User: The target is methionyl-tRNA formyltransferase from Atopobiaceae, and the binder is a nanobody, numbered sequentially along its chain.

Target: MAAYGCILPDELLDMFPLGCVNVHASLLPRWRGAAPIQRAVLEGDELAGASIMRVVHELDAGAYCAQVSTAVAGKTSSELLDELGHLGAEALVEAIGRIADGTAVWTEQDESLVTYAHKIEKAEMRLDPADGALVNVRRVLASTDAAPARCEVAGKGVRLMRARTCDDAVAAGEVLVSHGRVALGCADGALEVLDVKPDGKREMQASAWAAGLRADHLAWGRI

Starting nanobody: QVQLVQSGGGLVQAGGSLRLSCAASVRTFGMFYMGWYRQAPGKQRELVADIIGKDNARYADSGKGRFTISRDNAKNTVYLQMNRLKPEDTAVYYCHAEFPKLPGEEAWGQGTQVTVSS

A model of the two together, with the target as the first chain:
């Protein structure tokens, strides 16, 4: 389909009078709307997925005839997008065959189970020591170029590219650097930085970043 | 192309109410994120409320508890009910539609003046 700004929803439907099928990157009826993968990561869903669905006059409300899923834990939204792109493509090819031979089974969405993915705002993606470690890690994993998980560390802006929760005892807003590891204290635990992109620099592993951190500026905060 | 036509607005005393309406020229109205923004003189346009689906609404703090966004998909219309209006609510109010599947596909209404006198 054309993604150029001249094609509107009415024009899209008119181009396919016999019907349209879409690969929606959620386990419908969950996460209708934009950014369903990021919302699954931010909310800590166990599974993310893709649904092969009919395009109708309401946003992502059509019946679906196939779904695929994968585990969310520990994956970035970019990794999930790649994985679900492959799984979704396989599901689409199979679904097209079943639609063509009349064996596809269509499930209408249960409206009582619908959830909507609001737009991802830059402000909600900022990392904050006042929030829990897991909440901050989910922001890191859901981060994109358009809505990056950013914070200030030692007076400098950075984007965290990968992180996990850790057991280090670090007070909220403090930074622990030890043996090439960097941990950021949060309200109810700590997160370990695995990959980082400091402003004005390329993405690097935490061990390389740690080598450049000065001890007399080891605090972090919301930017 | 989506066209948004606004109505409602006008002059009202503080404490009063107004209902803004915005009709869309599209069969697929239910696929759009719909919202209301406002712009006071000398300020940037700011979100007031948005709604996706039937009733999933989000409100800016400035109007939370006083403003209600709703939509009627049968009439292709979104509404903003504004109660207990304050002079600081004075602004031009804009209807906004965005198609979430194609970034940058958006439309704005023509604007409706709301003036709240003390």

Model: All structures and changes in binding here are computed predictions, unconfirmed by measurement.

User: The first variant has arginine in place of Thr28 in CDR1, and aspartate in place of Glu98 and valine in place of Phe99 in CDR3. Thr28 hydrogen-bonds to target Asp10, Glu98 pairs with Lys119, and Phe99 rests on Pro9. What happens?

Model: Predicted affinity is about level, so the start remains the baseline. The nanobody shifts, and Arg28 forms a salt bridge with Asp10, but its neighbor Arg27 loses one with target Asp14. The shorter Asp98 hardly reaches Lys119, so gains and losses may cancel.

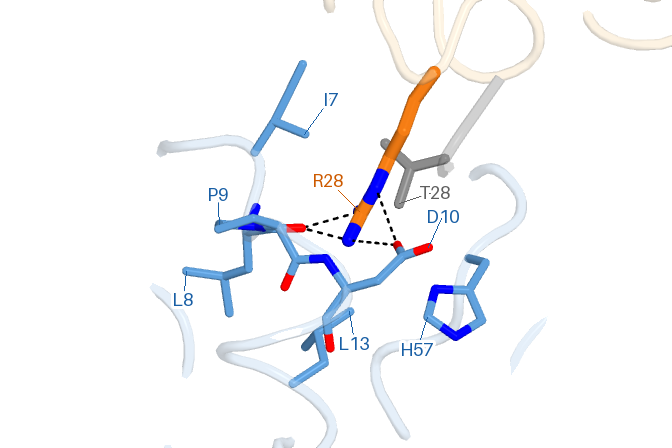
Arginine in place of Thr28 near target Pro9 and Asp10, with the old side chain gray, the new orange and the target blue. Dashes in these pictures mark polar contacts in a single prediction; a bond that most other predictions lack is treated as absent in the text.

User: What about glycine in place of Met31 and, in CDR2, methionine in place of Ile52? Met31 lies against target His57, Glu58 and Leu59, and Ile52 against Tyr116 and His118.

Model: This variant is predicted to bind worse. Met52 touches more of the target, but Gly31 makes no lasting contact and the pose moves. Removing the side chain at 31 may contribute.

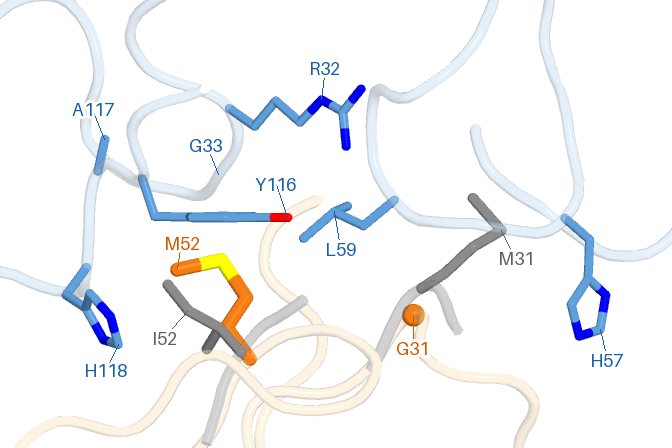
Glycine in place of Met31 and methionine in place of Ile52, with target His57, Leu59 and Tyr116.

User: Take asparagine in place of Met31, isoleucine in place of Tyr33 and serine in place of Asn56. Tyr33 hydrogen-bonds to the target backbone at Ala34 and Ala117, and Asn56 to His118.

Model: It outperforms in silico and becomes the baseline. Asn31 hydrogen-bonds to the backbone of target Val56, His57 and Leu59, Ile33 packs against Ala34 and Leu59, and Ser56 adds a bond from its backbone to His118. An amide plausibly suits that loop's exposed backbone, though the three swaps share the credit.

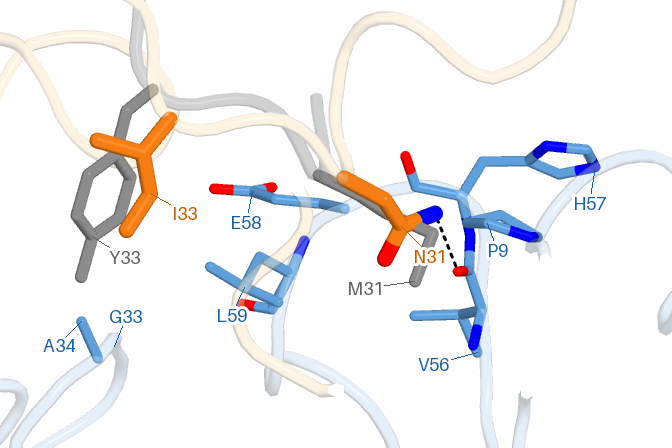
Asparagine in place of Met31 and isoleucine in place of Tyr33, with target Ala34, Val56, His57 and Leu59.

User: And leucine in place of Ile52, with phenylalanine in place of Ala57? Ile52 now meets target Gly33, Tyr116 and His118, while Ala57 only grazes His118.

Model: Predicted affinity falls. Leu52 keeps the same partners and Phe57 still only grazes His118, so these contacts leave the drop unexplained.

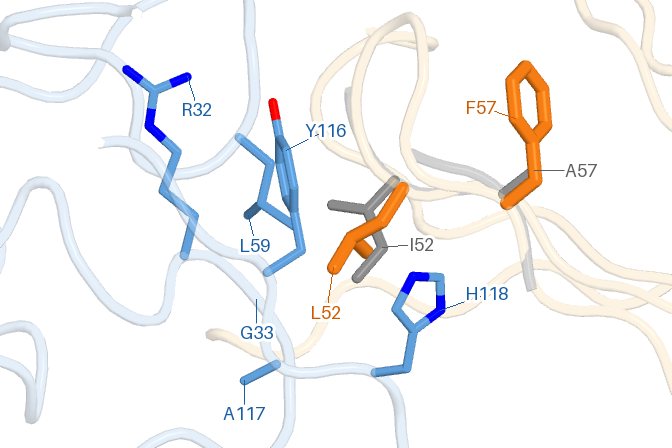
Leucine in place of Ile52 and phenylalanine in place of Ala57, near target Tyr116 and His118.

User: How about asparagine in place of Asp50, valine in place of Ser56 and arginine in place of Leu102? Asp50 and Ser56 hydrogen-bond to target His118, and Leu102 touches Ile7.

Model: The variant is predicted to bind far more weakly, and no reliable pose emerges. Disturbing two partners of His118 while putting charge at a hydrophobic contact could be responsible.

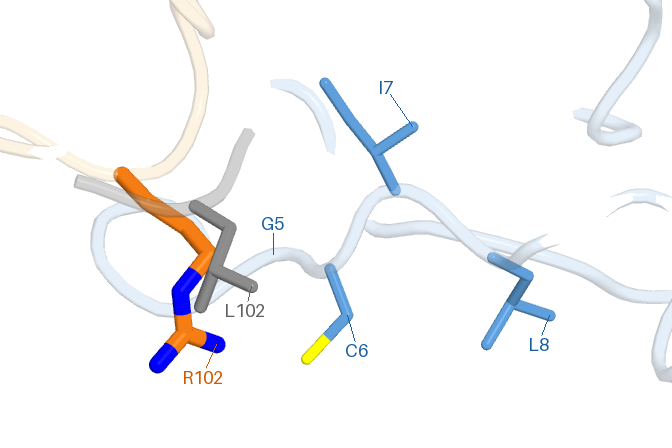
Arginine in place of Leu102, beside target Ile7 and Leu8.

User: What does serine in place of Ile33 do alone? The isoleucine sits against target Ala34 and Leu59.

Model: It is inferior by the score. Ser33 scarcely reaches Leu59, and hydrogen bonds elsewhere in CDR1 disappear. This nonpolar patch seems to need more hydrophobic bulk than serine offers.

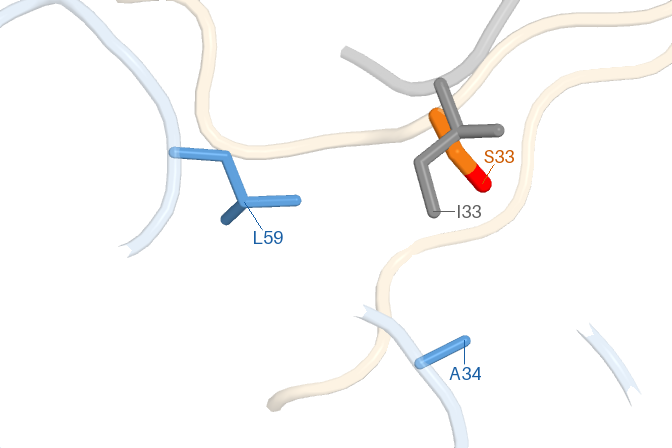
Serine in place of Ile33, with target Ala34 and Leu59.

User: Consider histidine in place of Ser56, tyrosine in place of Ala57 and serine in place of Lys101. The first two lie by target His118, while Lys101 bonds to His24 and pairs with Asp60.

Model: The combination underperforms in silico. His56 lacks the backbone bond to His118, Tyr57 adds little, and Ser101 bonds only to target Asn22. Losing the reach to Asp60 may be part of the cost.

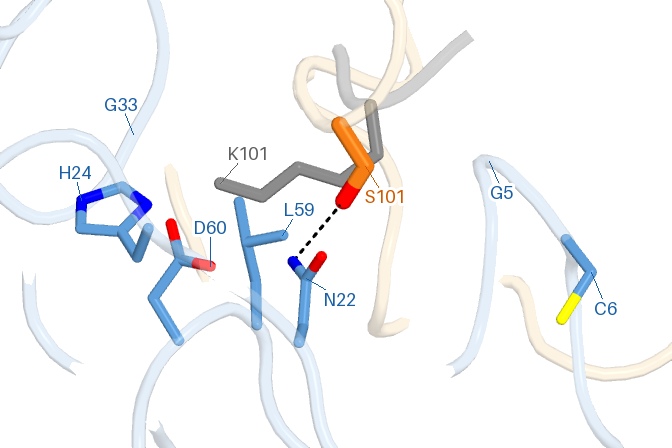
Serine in place of Lys101, with target Asn22, His24 and Asp60.

User: And serine in place of Gly53, which just brushes target Glu58?

Model: This one is predicted to bind better and is the new baseline. Ser53 packs against target Tyr116 and hydrogen-bonds to it. The added hydroxyl probably helps anchor CDR2, although the pose also shifts and some other bonds are lost.

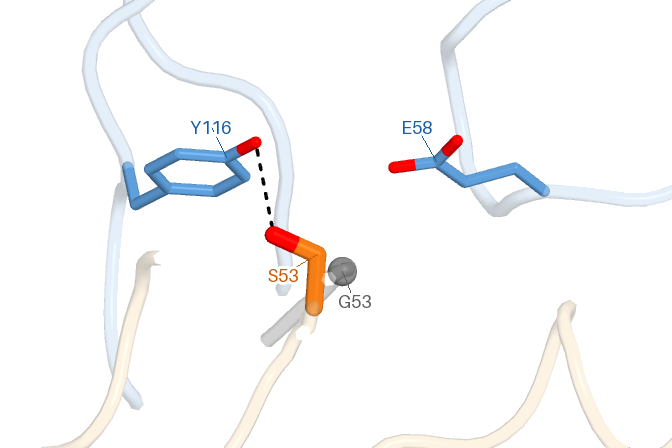
Serine in place of Gly53, with target Glu58 and Tyr116.

User: Now take tyrosine in place of Ser56, lysine in place of Arg58 and asparagine in place of Leu102. Ser56 contacts target Tyr116 and His118, and Leu102 currently has no stable partner. Arg58, though close to target Arg39, pairs with Glu121 and Glu124 and bonds to the Lys119 backbone.

Model: Predicted affinity falls sharply. Lys58 only leans on His118, Tyr56 loses the backbone bond there, and Asn102 finds no partner. Lysine keeps the charge but may lack the reach and multiple donors of arginine's guanidinium group.

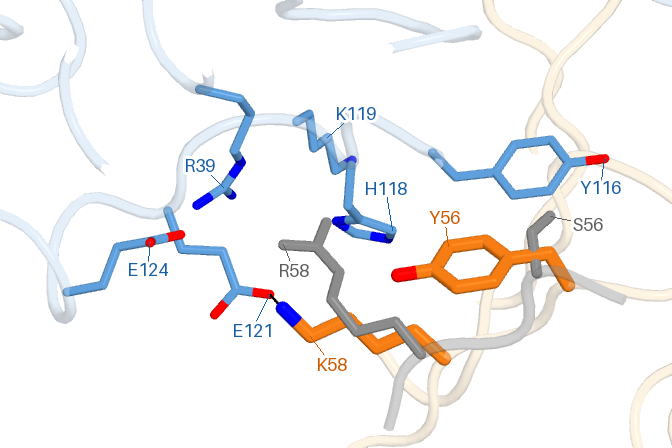
Lysine in place of Arg58 and tyrosine in place of Ser56, with target His118, Glu121 and Glu124.

User: What about just tyrosine in place of Arg58, at that same glutamate pair?

Model: It is predicted to bind worse. Tyr58 rests on target His118 without the salt bridges or the Lys119 bond. Those interactions apparently outweigh any repulsion from target Arg39.

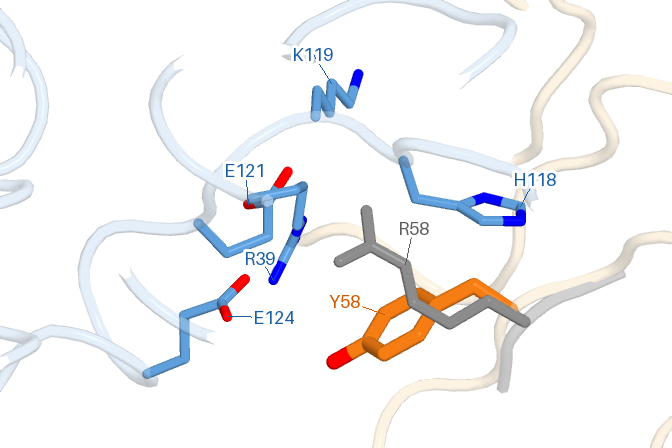
Tyrosine in place of Arg58, with target Arg39, Glu121 and Glu124.

User: Suppose we have arginine in place of Asn31 and glycine in place of Ser53. Asn31 now bonds to the backbone of target Val56 and His57, and Ser53 to Tyr116.

Model: That is far inferior by the score. Arg31 reaches target Asp10 and Leu8 but gives up asparagine's bonds, while Gly53 lets go of Tyr116. Undoing the helpful serine likely explains part of it.

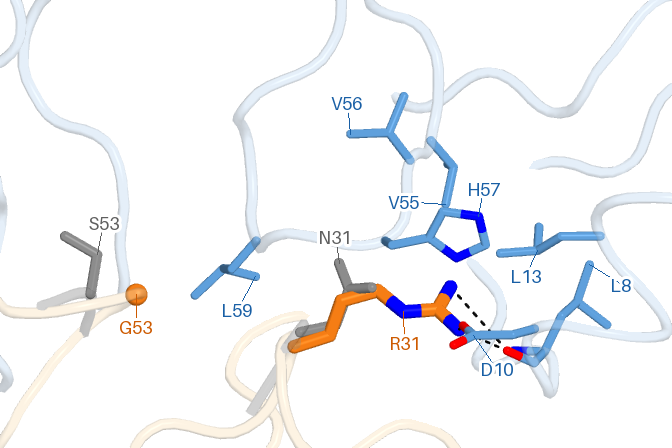
Arginine in place of Asn31 and glycine in place of Ser53, with target Asp10, Val56 and His57.

User: And threonine in place of Ser56, leucine in place of Phe99 and histidine in place of Pro100? Ser56 sits by target Tyr116 and His118, Phe99 has no consistent contact here, and Pro100 lies on Ala34 and Leu59.

Model: The variant underperforms badly in silico, with no dependable pose. Proline may hold CDR3 in shape, or a branched residue may fit poorly at 56, but the causes cannot be separated.

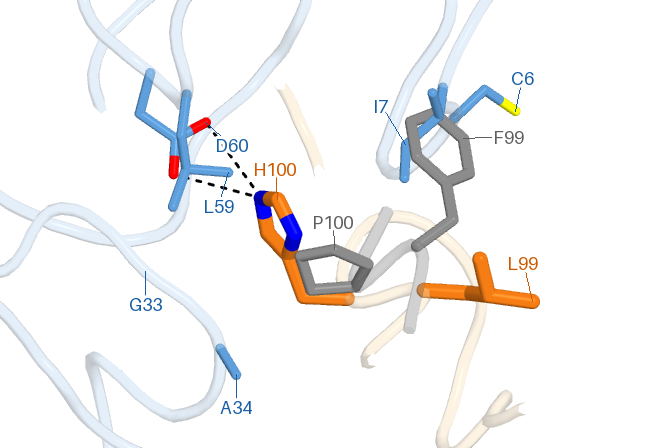
Histidine in place of Pro100 and leucine in place of Phe99, with target Ile7, Ala34 and Leu59.

User: What about valine in place of Thr28, now touching target Pro9, and tyrosine in place of Asn31, which holds the Val56 and His57 backbone?

Model: Binding is predicted to be weaker. Tyr31 covers more of that loop but bonds only to Val56, and Val28 meets Asp10 with no hydroxyl to offer. Extra packing may be a poor substitute for polar partners here.

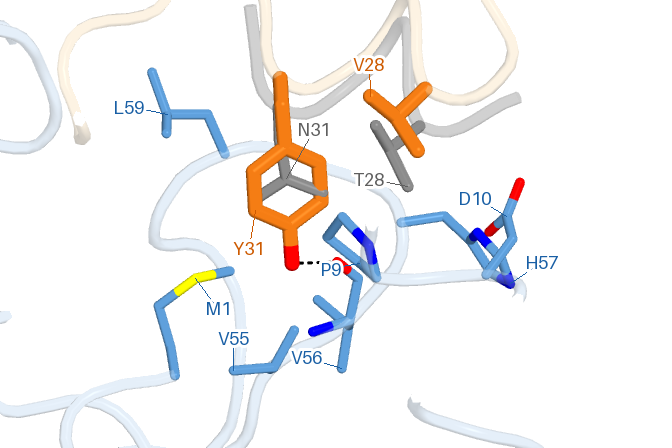
Tyrosine in place of Asn31 and valine in place of Thr28, with target Asp10, Val56 and His57.

User: And methionine in place of Asn31 with asparagine in place of Ser56? These restore starting residues at the contacts with the target's Val56 loop and His118.

Model: Predicted affinity falls, and the pose shifts. Met31 packs against target His57 and Glu58 without hydrogen bonds, and Asn56 bonds to His118 only through its side chain. This suggests that Asn31 and Ser56 are useful as a pair, whichever matters more.

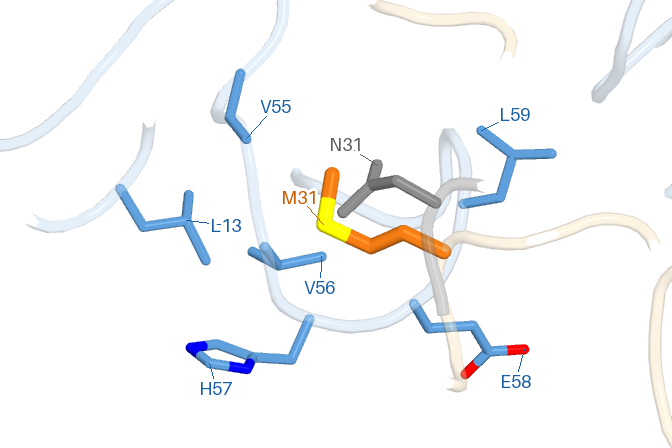
Methionine in place of Asn31, with target Val56, His57 and Glu58.

User: How does methionine in place of Ile52 fare alone, against target Tyr116 and His118?

Model: It is inferior by the score. Met52 additionally reaches target Leu59, but the nanobody loses its Ile33 contact with target Gly33 and its Tyr37 bond to Glu121. Isoleucine's compact, beta-branched shape may seat this region better.

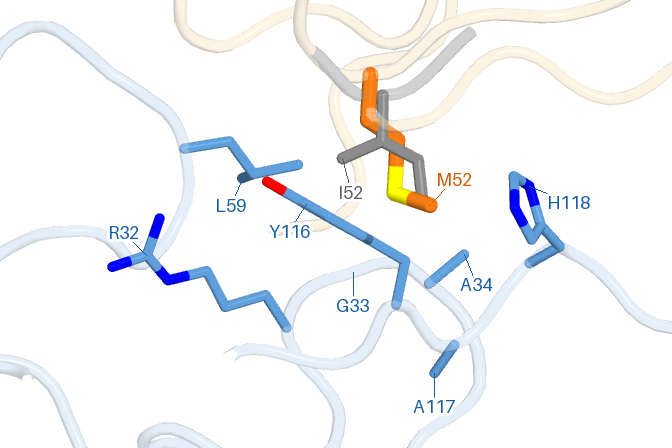
Methionine in place of Ile52, with target Leu59, Tyr116 and His118.

User: Take serine in place of Thr28 and tyrosine in place of Lys101. Thr28 touches target Pro9, while Lys101 contacts Asn22, His24 and Leu59 and pairs with Asp60.

Model: This variant is predicted to bind more tightly and becomes the baseline. In a shifted pose, Ser28 hydrogen-bonds to target Asp10. Tyr101 packs against Asn22, Val55 and Leu59 and bonds to Asp60's side chain and backbone. Its ring and hydroxyl plausibly suit this mixed surface, though neither swap appears alone.

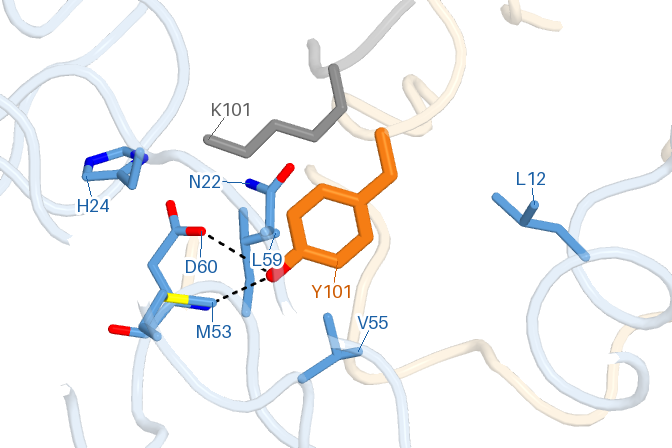
Tyrosine in place of Lys101, with target Asn22, Val55, Leu59 and Asp60.

User: Which design is best overall?

Model: That last one, which carries Ser28, Asn31, Ile33, Ser53, Ser56 and Tyr101. It is predicted to bind far better than the start, with a confidently modelled interface.

Final nanobody: QVQLVQSGGGLVQAGGSLRLSCAASVRSFGNFIMGWYRQAPGKQRELVADIISKDSARYADSGKGRFTISRDNAKNTVYLQMNRLKPEDTAVYYCHAEFPYLPGEEAWGQGTQVTVSS

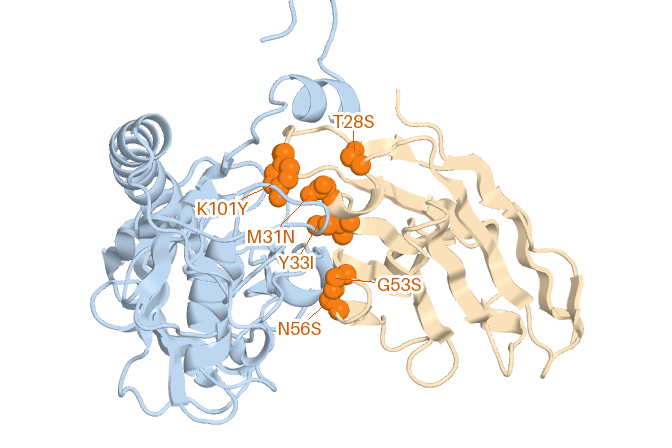
The final complex, with the target pale blue, the nanobody pale orange and side chains that differ from the start as orange spheres.

User: What does this target want from a binder?

Model: In CDR1, the predictions favor small polar residues, with Ser28 at target Asp10 and Asn31 on the Val56 backbone, and hydrophobic Ile33 against Ala34 and Leu59. In CDR2, they favor Ile52, Ser53 and Ser56 along the target's Tyr116 and His118, with Asp50 retained and Arg58 bridging Glu121 and Glu124. In CDR3, they favor keeping Pro100 on target Leu59 and having Tyr101 reach Asp60.

Single swaps argue against serine at 33, methionine at 52, glycine at 53 and tyrosine at 58. Bulkier residues at 31, 56 or 57 also look unfavorable, though that evidence comes only from combined swaps.